The target was a bacterial NTP pyrophosphohydrolase.

Target sequence: MRQLIQQAVLHSLPSNDDFTLNPHLSKKTPLVPAAVLLPLVEYADEYRIILTQRTAHLHNHPGQICFPGGRVDVDDRNVTETALRETMEEIGLSRPFIDIIGTLDTYETGTGFLITPVVGFVKTGFHLKLDSFEVAEVFEVPLSFILDERNHQREIMHYRGQAHFYHVFYYQNRMIWGATAGILVNFYQRLQQAKAQENLFTVHNSSY

Starting minibinder sequence: MSDEEYMAFYAYLLLWSILLFGKKPENDIDIEVERDGNKYILYINFDGKKYRLTMIFDKGSIYPEPVSLEEVKR

Computed backbone of the complex, before any changes:
């Protein structure tokens, strides 16, 4: 699995964003650069993805589920530094626990952000310190849940006579949607491509 | 314009999770969006009731946050 994930990060694919699902939306320019960390915790027998629940300022409303991340700051050297800085600020996950392996294709949001997903392995034994103003909760989703296509939902909303499509995952009592869900689907697609390429090499080597 | 449509879509999903308790609405939700800087004010007609939803982009955030949801009585 570790080698498969590393291989998935090496090869670019055409990827989803808010405009792929909804091509009628108008793009905004200039885009605001942003980065998120896709943090894969390495357990003995599985990988899990760390996600955040943002602090709700509305009574009895849960905040949106997001990767750790934010806008690129003027002092950030690159998108990896943005992802690591925001992760430390939001959830206190320190850099020595994180092994950065690369990036996925950018995700353009309908609200004018250009998000670079930064993929990293996270060693177990980390300690979190949440910024409770921004993050209410941290939880983990098994990578196996994301890899199971039966958990991938594509929903339709009609607004002013137009169909609007979105990706969603229902994990336990949580609704993962928007850019977070779209990035997870893109990661799934990269993993499936890497798996297909590995199977081709295995078949050729075995048969010949 | 696309940000107003996206915020209407965002509000639809929030209302689905908050008001409908996971039941998908059968009909279109009538939403009008006003923008004032980093603030979005959504006027929603749903199930014979009117709501005002206020959402903001916090400094440095790439995710809008709902900060108030009020039933508008007339």
């Amino acid at each position: 699995m570790r080698q498969l994930i590393q291989q998935a990060v090496l090869h670019s694919l055409p990827s989803n964003d808010d405009f792929t699902l909804n091509p009628h939306l108008s793009k905004k320019t200039p885009l605001v650069p942003a980065a998120v960390l896709l943090p894969l915790v390495e357990y003995a027998d599985e990988y899990r993805i760390i996600l955040t629940q943002r602090t709700a300022h509305l009574h009895n409303h849960p905040g949106q589920i997001c990767f750790p991340g934010g806008r690129v700051d003027v002092d950030d050297r690159n998108v990896t530094e943005t992802a690591l800085r925001e992760t430390m600020e939001e959830i206190g996950l320190s850099r020595p626990f994180i092994d950065i392996i690369g990036t996925l294709d950018t995700y353009e949001t309908g609200t004018g952000f250009l998000i670079t997903p930064v993929v990293g392995f996270v060693k177990t034994g980390f300690h979190l310190k949440l910024d409770s103003f921004e993050v209410a909760e941290v939880f983990e989703v098994p990578l196996s849940f994301i890899l199971d296509e039966r958990n991938h939902q594509r929903e339709i909303m009609h607004y002013r006579g137009q169909a609007h499509f979105y990706h969603v995952f229902y994990y336990q009592n949580r609704m993962i949607w928007g850019a977070t869900a779209g990035i997870l689907v893109n990661f799934y697609q990269r993993l499936q491509q890497a798996k297909a390429q590995e199977n081709l090499f295995t078949v050729h080597n075995s048969s010949y | 314009m696309s940000d107003e449509e996206y915020m209407a879509f965002y509000a639809y999903l929030l209302l689905w999770s908050i008001l409908l308790f996971g039941k998908k609405p059968e009909n279109d939700i009538d939403i009008e969006v006003e923008r004032d800087g980093n603030k979005y004010i959504l006027y929603i007609n749903f199930d014979g009731k009117k709501y005002r939803l206020t959402m903001i982009f916090d400094k440095g955030s790439i995710y809008p946050e709902p900060v108030s949801l009020e039933e508008v009585k007339r």

All structures and binding outcomes here were computed rather than measured, and experiments might show otherwise.

## Trial 1

The substitutions I18→A/I62→L altered the binder's helix, where I18 touched target H61, and a loop, where I62 lay against target A34, G70, F113 and I115. The pair was predicted to help binding, and this design became the incumbent. A18 still reached H61, and L62 kept all its partners but I115. Binder I29 gained contact with target M157 and a backbone hydrogen bond to H158, possibly contributing to the improvement.

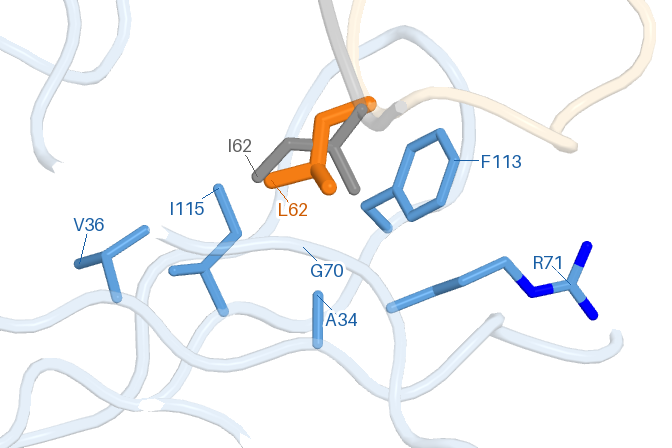
I62→L beside target A34, G70, F113 and I115, with the old side chain gray, the new one orange and target residues blue. Dashes in these pictures mark polar contacts in a single prediction; a bond that most other predictions lack is treated as absent in the text.

## Trial 2

Before E5→D/I29→F/E65→D/L69→E, these binder positions respectively touched target Y159 and H164, M157 and H158, H57 (faintly), and L58. In the model, the set seemed to hurt binding severely. D5 and D65 formed salt bridges with target R160 and R54, and E69 hydrogen-bonded to H61, but F29 found no lasting partner. The new polar contacts probably could not repay the lost packing and hydrogen bonds.

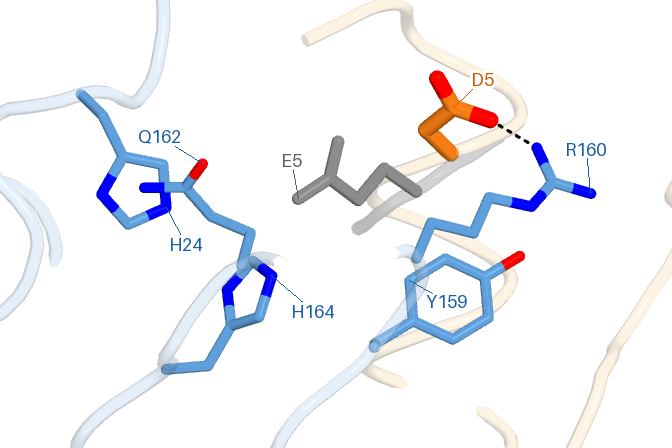
E5→D beside target Y159, R160 and H164.

## Trial 3

S17→I/K59→L replaced a helix serine resting on target M175 and a loop lysine contacting target R71, T111 and F113. The model estimated that binding diminished. I17 made no stable contact, and L59 retained only its backbone hydrogen bond to R71. The binder also shifted, breaking the salt bridge from its D3 to target K28, so the cost may have been spread across the interface.

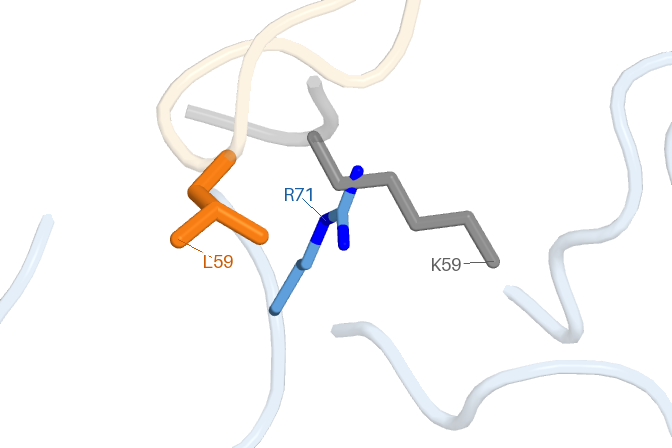
K59→L near target R71, with the old binder laid onto the new pose.

## Trial 4

K59→V/L62→F changed the same lysine and the loop leucine lying against target A34, G70 and F113. Predicted affinity turned out lower. F62 additionally reached target V36, I115 and T111, but V59 disengaged, and binder Y10 lost its hydrogen bond to target Q64. Fuller packing in one place apparently came at a price elsewhere.

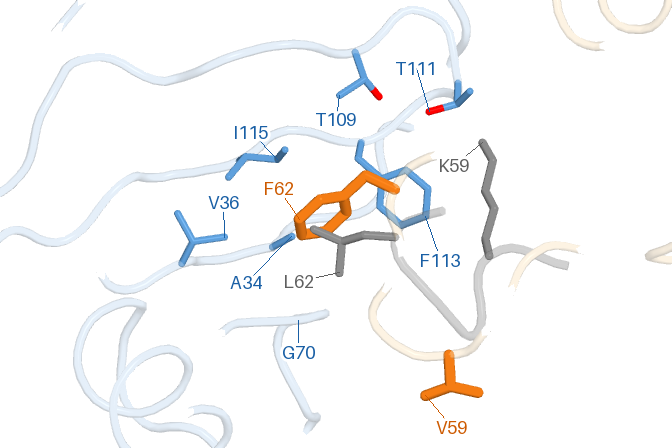
K59→V/L62→F with target A34, V36, F113 and I115.

## Trial 5

In M1→F/Y6→S/M7→L/E32→W, binder M1 had touched target H24, L25 and S26, and Y6 had engaged D18, L25, G110 and T111. M7 had grazed target T111, while E32 paired with R160. The computation classed the variant as affinity-reducing. The binder moved, and the new side chains made glancing contacts at most. Losing the tyrosine ring and the salt bridge plausibly contributed.

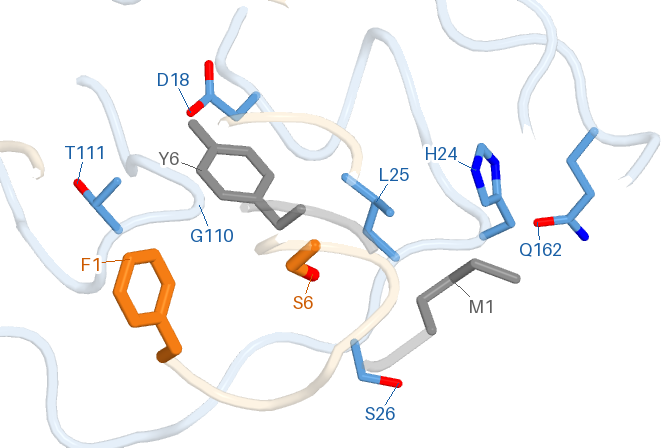
M1→F/Y6→S with target D18, L25, S26, G110 and T111.

## Trial 6

W16→R replaced a helix tryptophan that leaned on target M175. Computationally, this binder compared favorably with the incumbent and succeeded it. R16 preserved the M175 contact while adding a salt bridge to target E155 and hydrogen bonds to Y166 and Y170. Arginine likely suited this mixed patch because its aliphatic stem can pack while its charged tip donates hydrogen bonds.

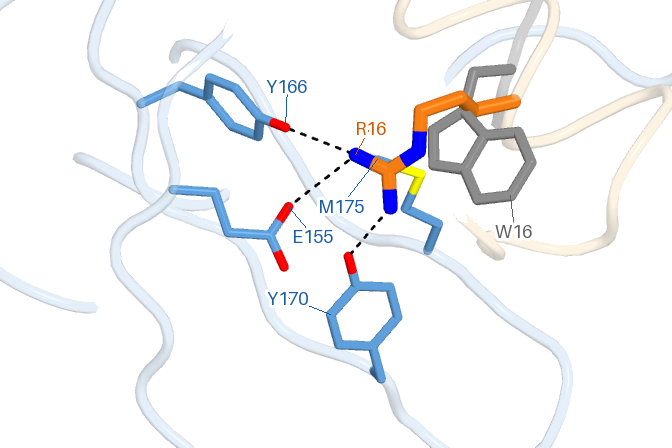
W16→R among target E155, Y166, Y170 and M175.

## Trial 7

Before M1→H/L13→N/L14→V/L69→D, binder M1 touched target L25 and H164, L13 sat against Y166 and W177, L14 brushed P62, Q64 and W177, and L69 met L58. On evaluation, the set greatly hurt predicted binding. The binder could not be placed reliably, leaving its contacts unknown. One possible cause was putting polar asparagine against an aromatic surface.

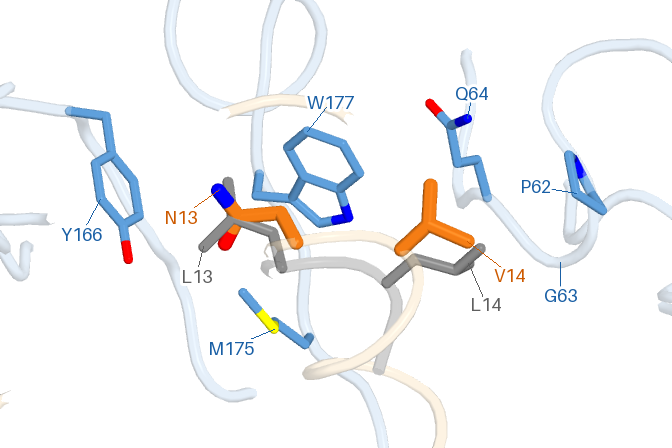
L13→N/L14→V with target P62, Q64, Y166 and W177.

## Trial 8

D28→E lengthened an acidic binder loop residue that had no persistent target partner. The change seemed not to matter for modelled binding and was not kept. E28 was equally unengaged, consistent with a position contributing little.

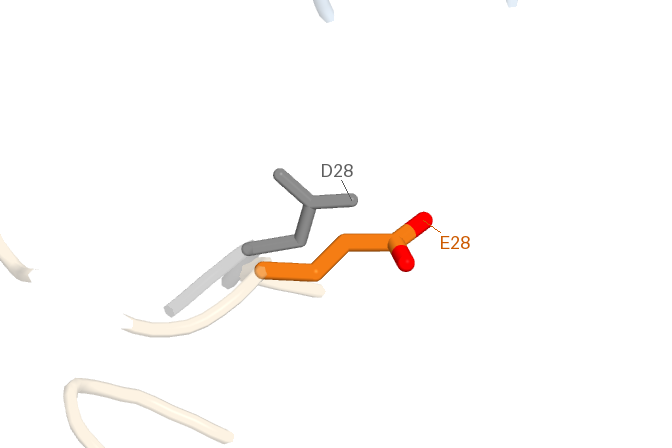
D28→E, with no target residue near enough to draw.

## Trial 9

E32→S/L69→Q altered two binder strands, where E32 formed a salt bridge with target R160 and L69 touched target L58. The model estimated weaker binding. S32 lost contact, and Q69 hydrogen-bonded to target H61 instead. That bond presumably did not offset the missing charge pair, the missing nonpolar contact, or both.

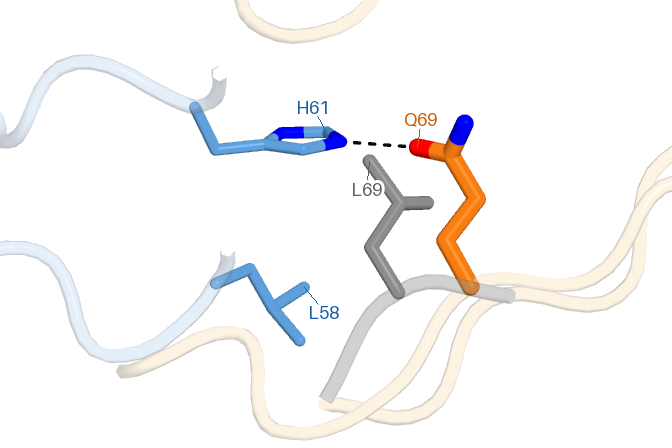
L69→Q beside target L58 and H61.

## Trial 10

F9→L/L14→Y/K59→G/G60→E spanned helix and loop. Binder F9 had rested on target M157, H164 and Y166, and L14 had skimmed P62, Q64 and W177. K59 had contacted target R71, T111 and F113, with G60 just reaching R71. Predicted affinity came out higher, and all four substitutions entered the incumbent.

L9 kept the same partners, Y14 settled against target L58 and W177, and G59 retained the backbone hydrogen bond to R71. Binder E60 and E65 gained salt bridges to target R71 and R54, respectively. Aromatic packing and charge pairing probably outweighed the lost lysine contacts, though no substitution was tested alone.

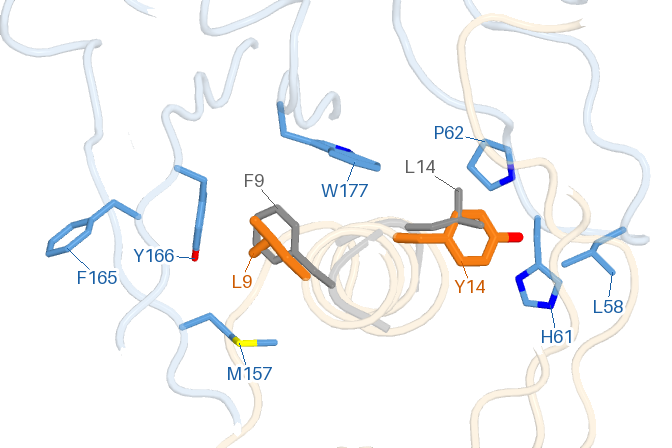
F9→L/L14→Y with target L58, M157, Y166 and W177.

## Trial 11

E5→K/Y6→H/L9→F/L13→M ran along the binder's helix. E5 had touched target L25, Y159 and H164; Y6, G110 and T111; L9, M157, H164 and Y166; and L13, Y166, M175 and W177. The prediction classed the set as affinity-neutral, and the incumbent stayed. Each position kept some or all of its partners, and F9 added target W177, but binder Y10 lost Q64. Gains and losses may have cancelled.

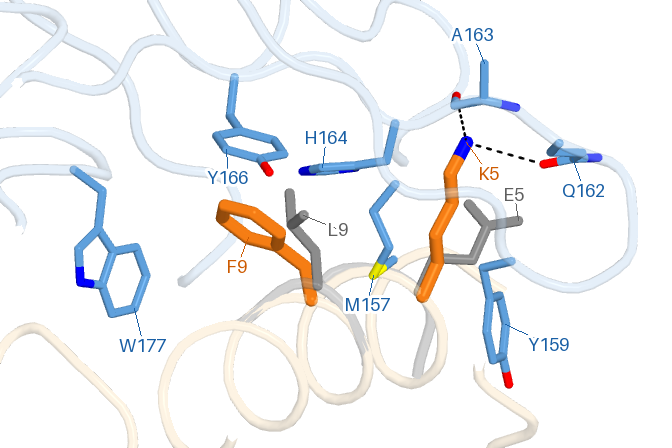
E5→K/L9→F with target Y159, H164, Y166 and W177.

## Trial 12

D28→E was retried on the newer incumbent, whose D28 likewise lacked a stable partner. Computationally, the variant bound comparably and was set aside. The longer side chain again found nothing to hold.

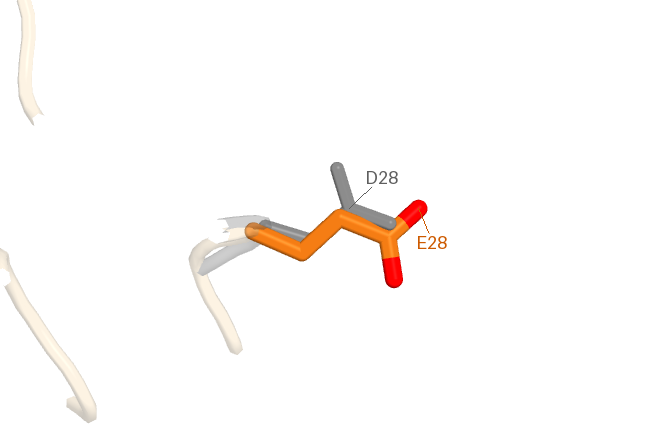
D28→E, with no target residue within drawing range.

## Trial 13

Y10→L removed a helix tyrosine that hydrogen-bonded to target Q64 and lay against Q64 and W177. The substitution was predicted to hurt binding. L10 only grazed W177, suggesting that this site rewarded tyrosine's reach and hydroxyl beyond simple hydrophobicity.

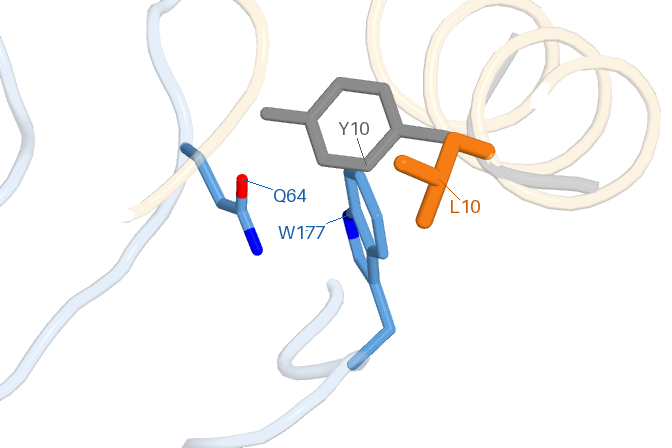
Y10→L beside target Q64 and W177.

## Trial 14

F57→N replaced a binder loop phenylalanine touching target T111 and F113. It appeared to make little difference to predicted binding and was not adopted. N57 still met T111, so the ring's contact with F113 seemed dispensable.

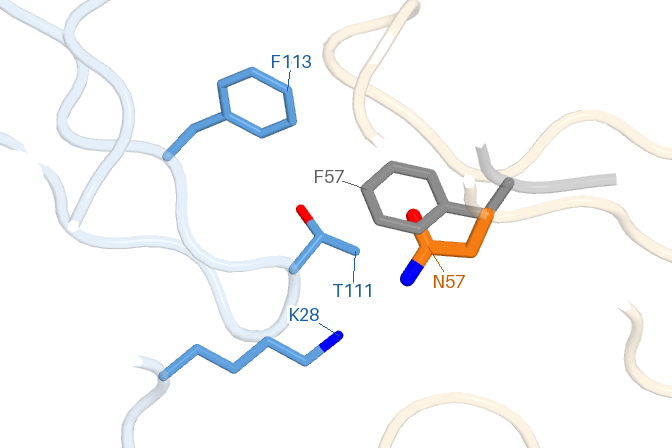
F57→N near target K28, T111 and F113.

## Trial 15

L13→M/F57→G changed that phenylalanine and the helix leucine facing target Y166, M175 and W177. By the model's estimate, binding declined. M13 preserved those contacts, whereas G57 scarcely reached T111. Glycine, flexible and without a side chain, was the likelier cause, although the pair was not separated.

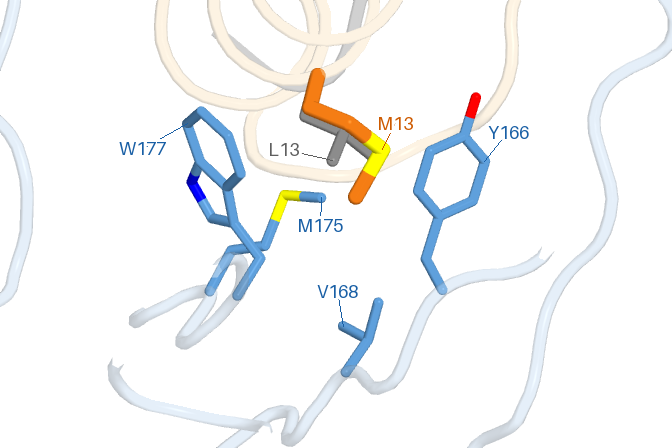
L13→M among target Y166, M175 and W177.

## What the predictions favored

The best design came from trial 10 and carried F9→L/L14→Y/W16→R/I18→A/K59→G/G60→E/I62→L. It was predicted to bind far better than the starting design, with a confidently modelled interface.

Final sequence: MSDEEYMALYAYLYLRSALLFGKKPENDIDIEVERDGNKYILYINFDGKKYRLTMIFDGESLYPEPVSLEEVKR

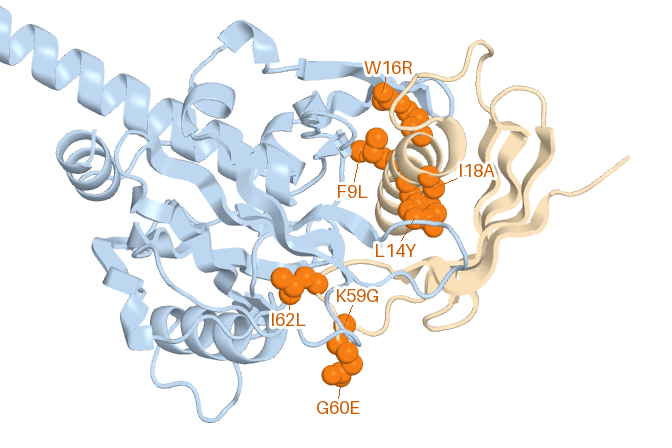
The final complex, with the target pale blue, the binder pale orange and side chains differing from the start as orange spheres.

The predictions favored a binder helix with nonpolar residues at 9 and 13 against the target surface around M157, Y166 and W177, and tyrosines at 10 and 14 reaching target Q64 and L58. Arginine at 16, facing target E155, was the only improvement isolated by a single substitution. Beyond the helix, the favored design placed leucine at 62 against target A34, G70 and F113, and glutamates at 60 and 65 opposite target R71 and R54. Binder position 57 accepted phenylalanine or asparagine against target T111.

The clearest change to avoid was leucine in place of Y10. On the weaker evidence of combined substitutions, the predictions also disfavored serine at 6, asparagine at 13, glycine at 57, phenylalanine at 62, leucine or valine at 59, polar residues at 69, and loss of binder E32.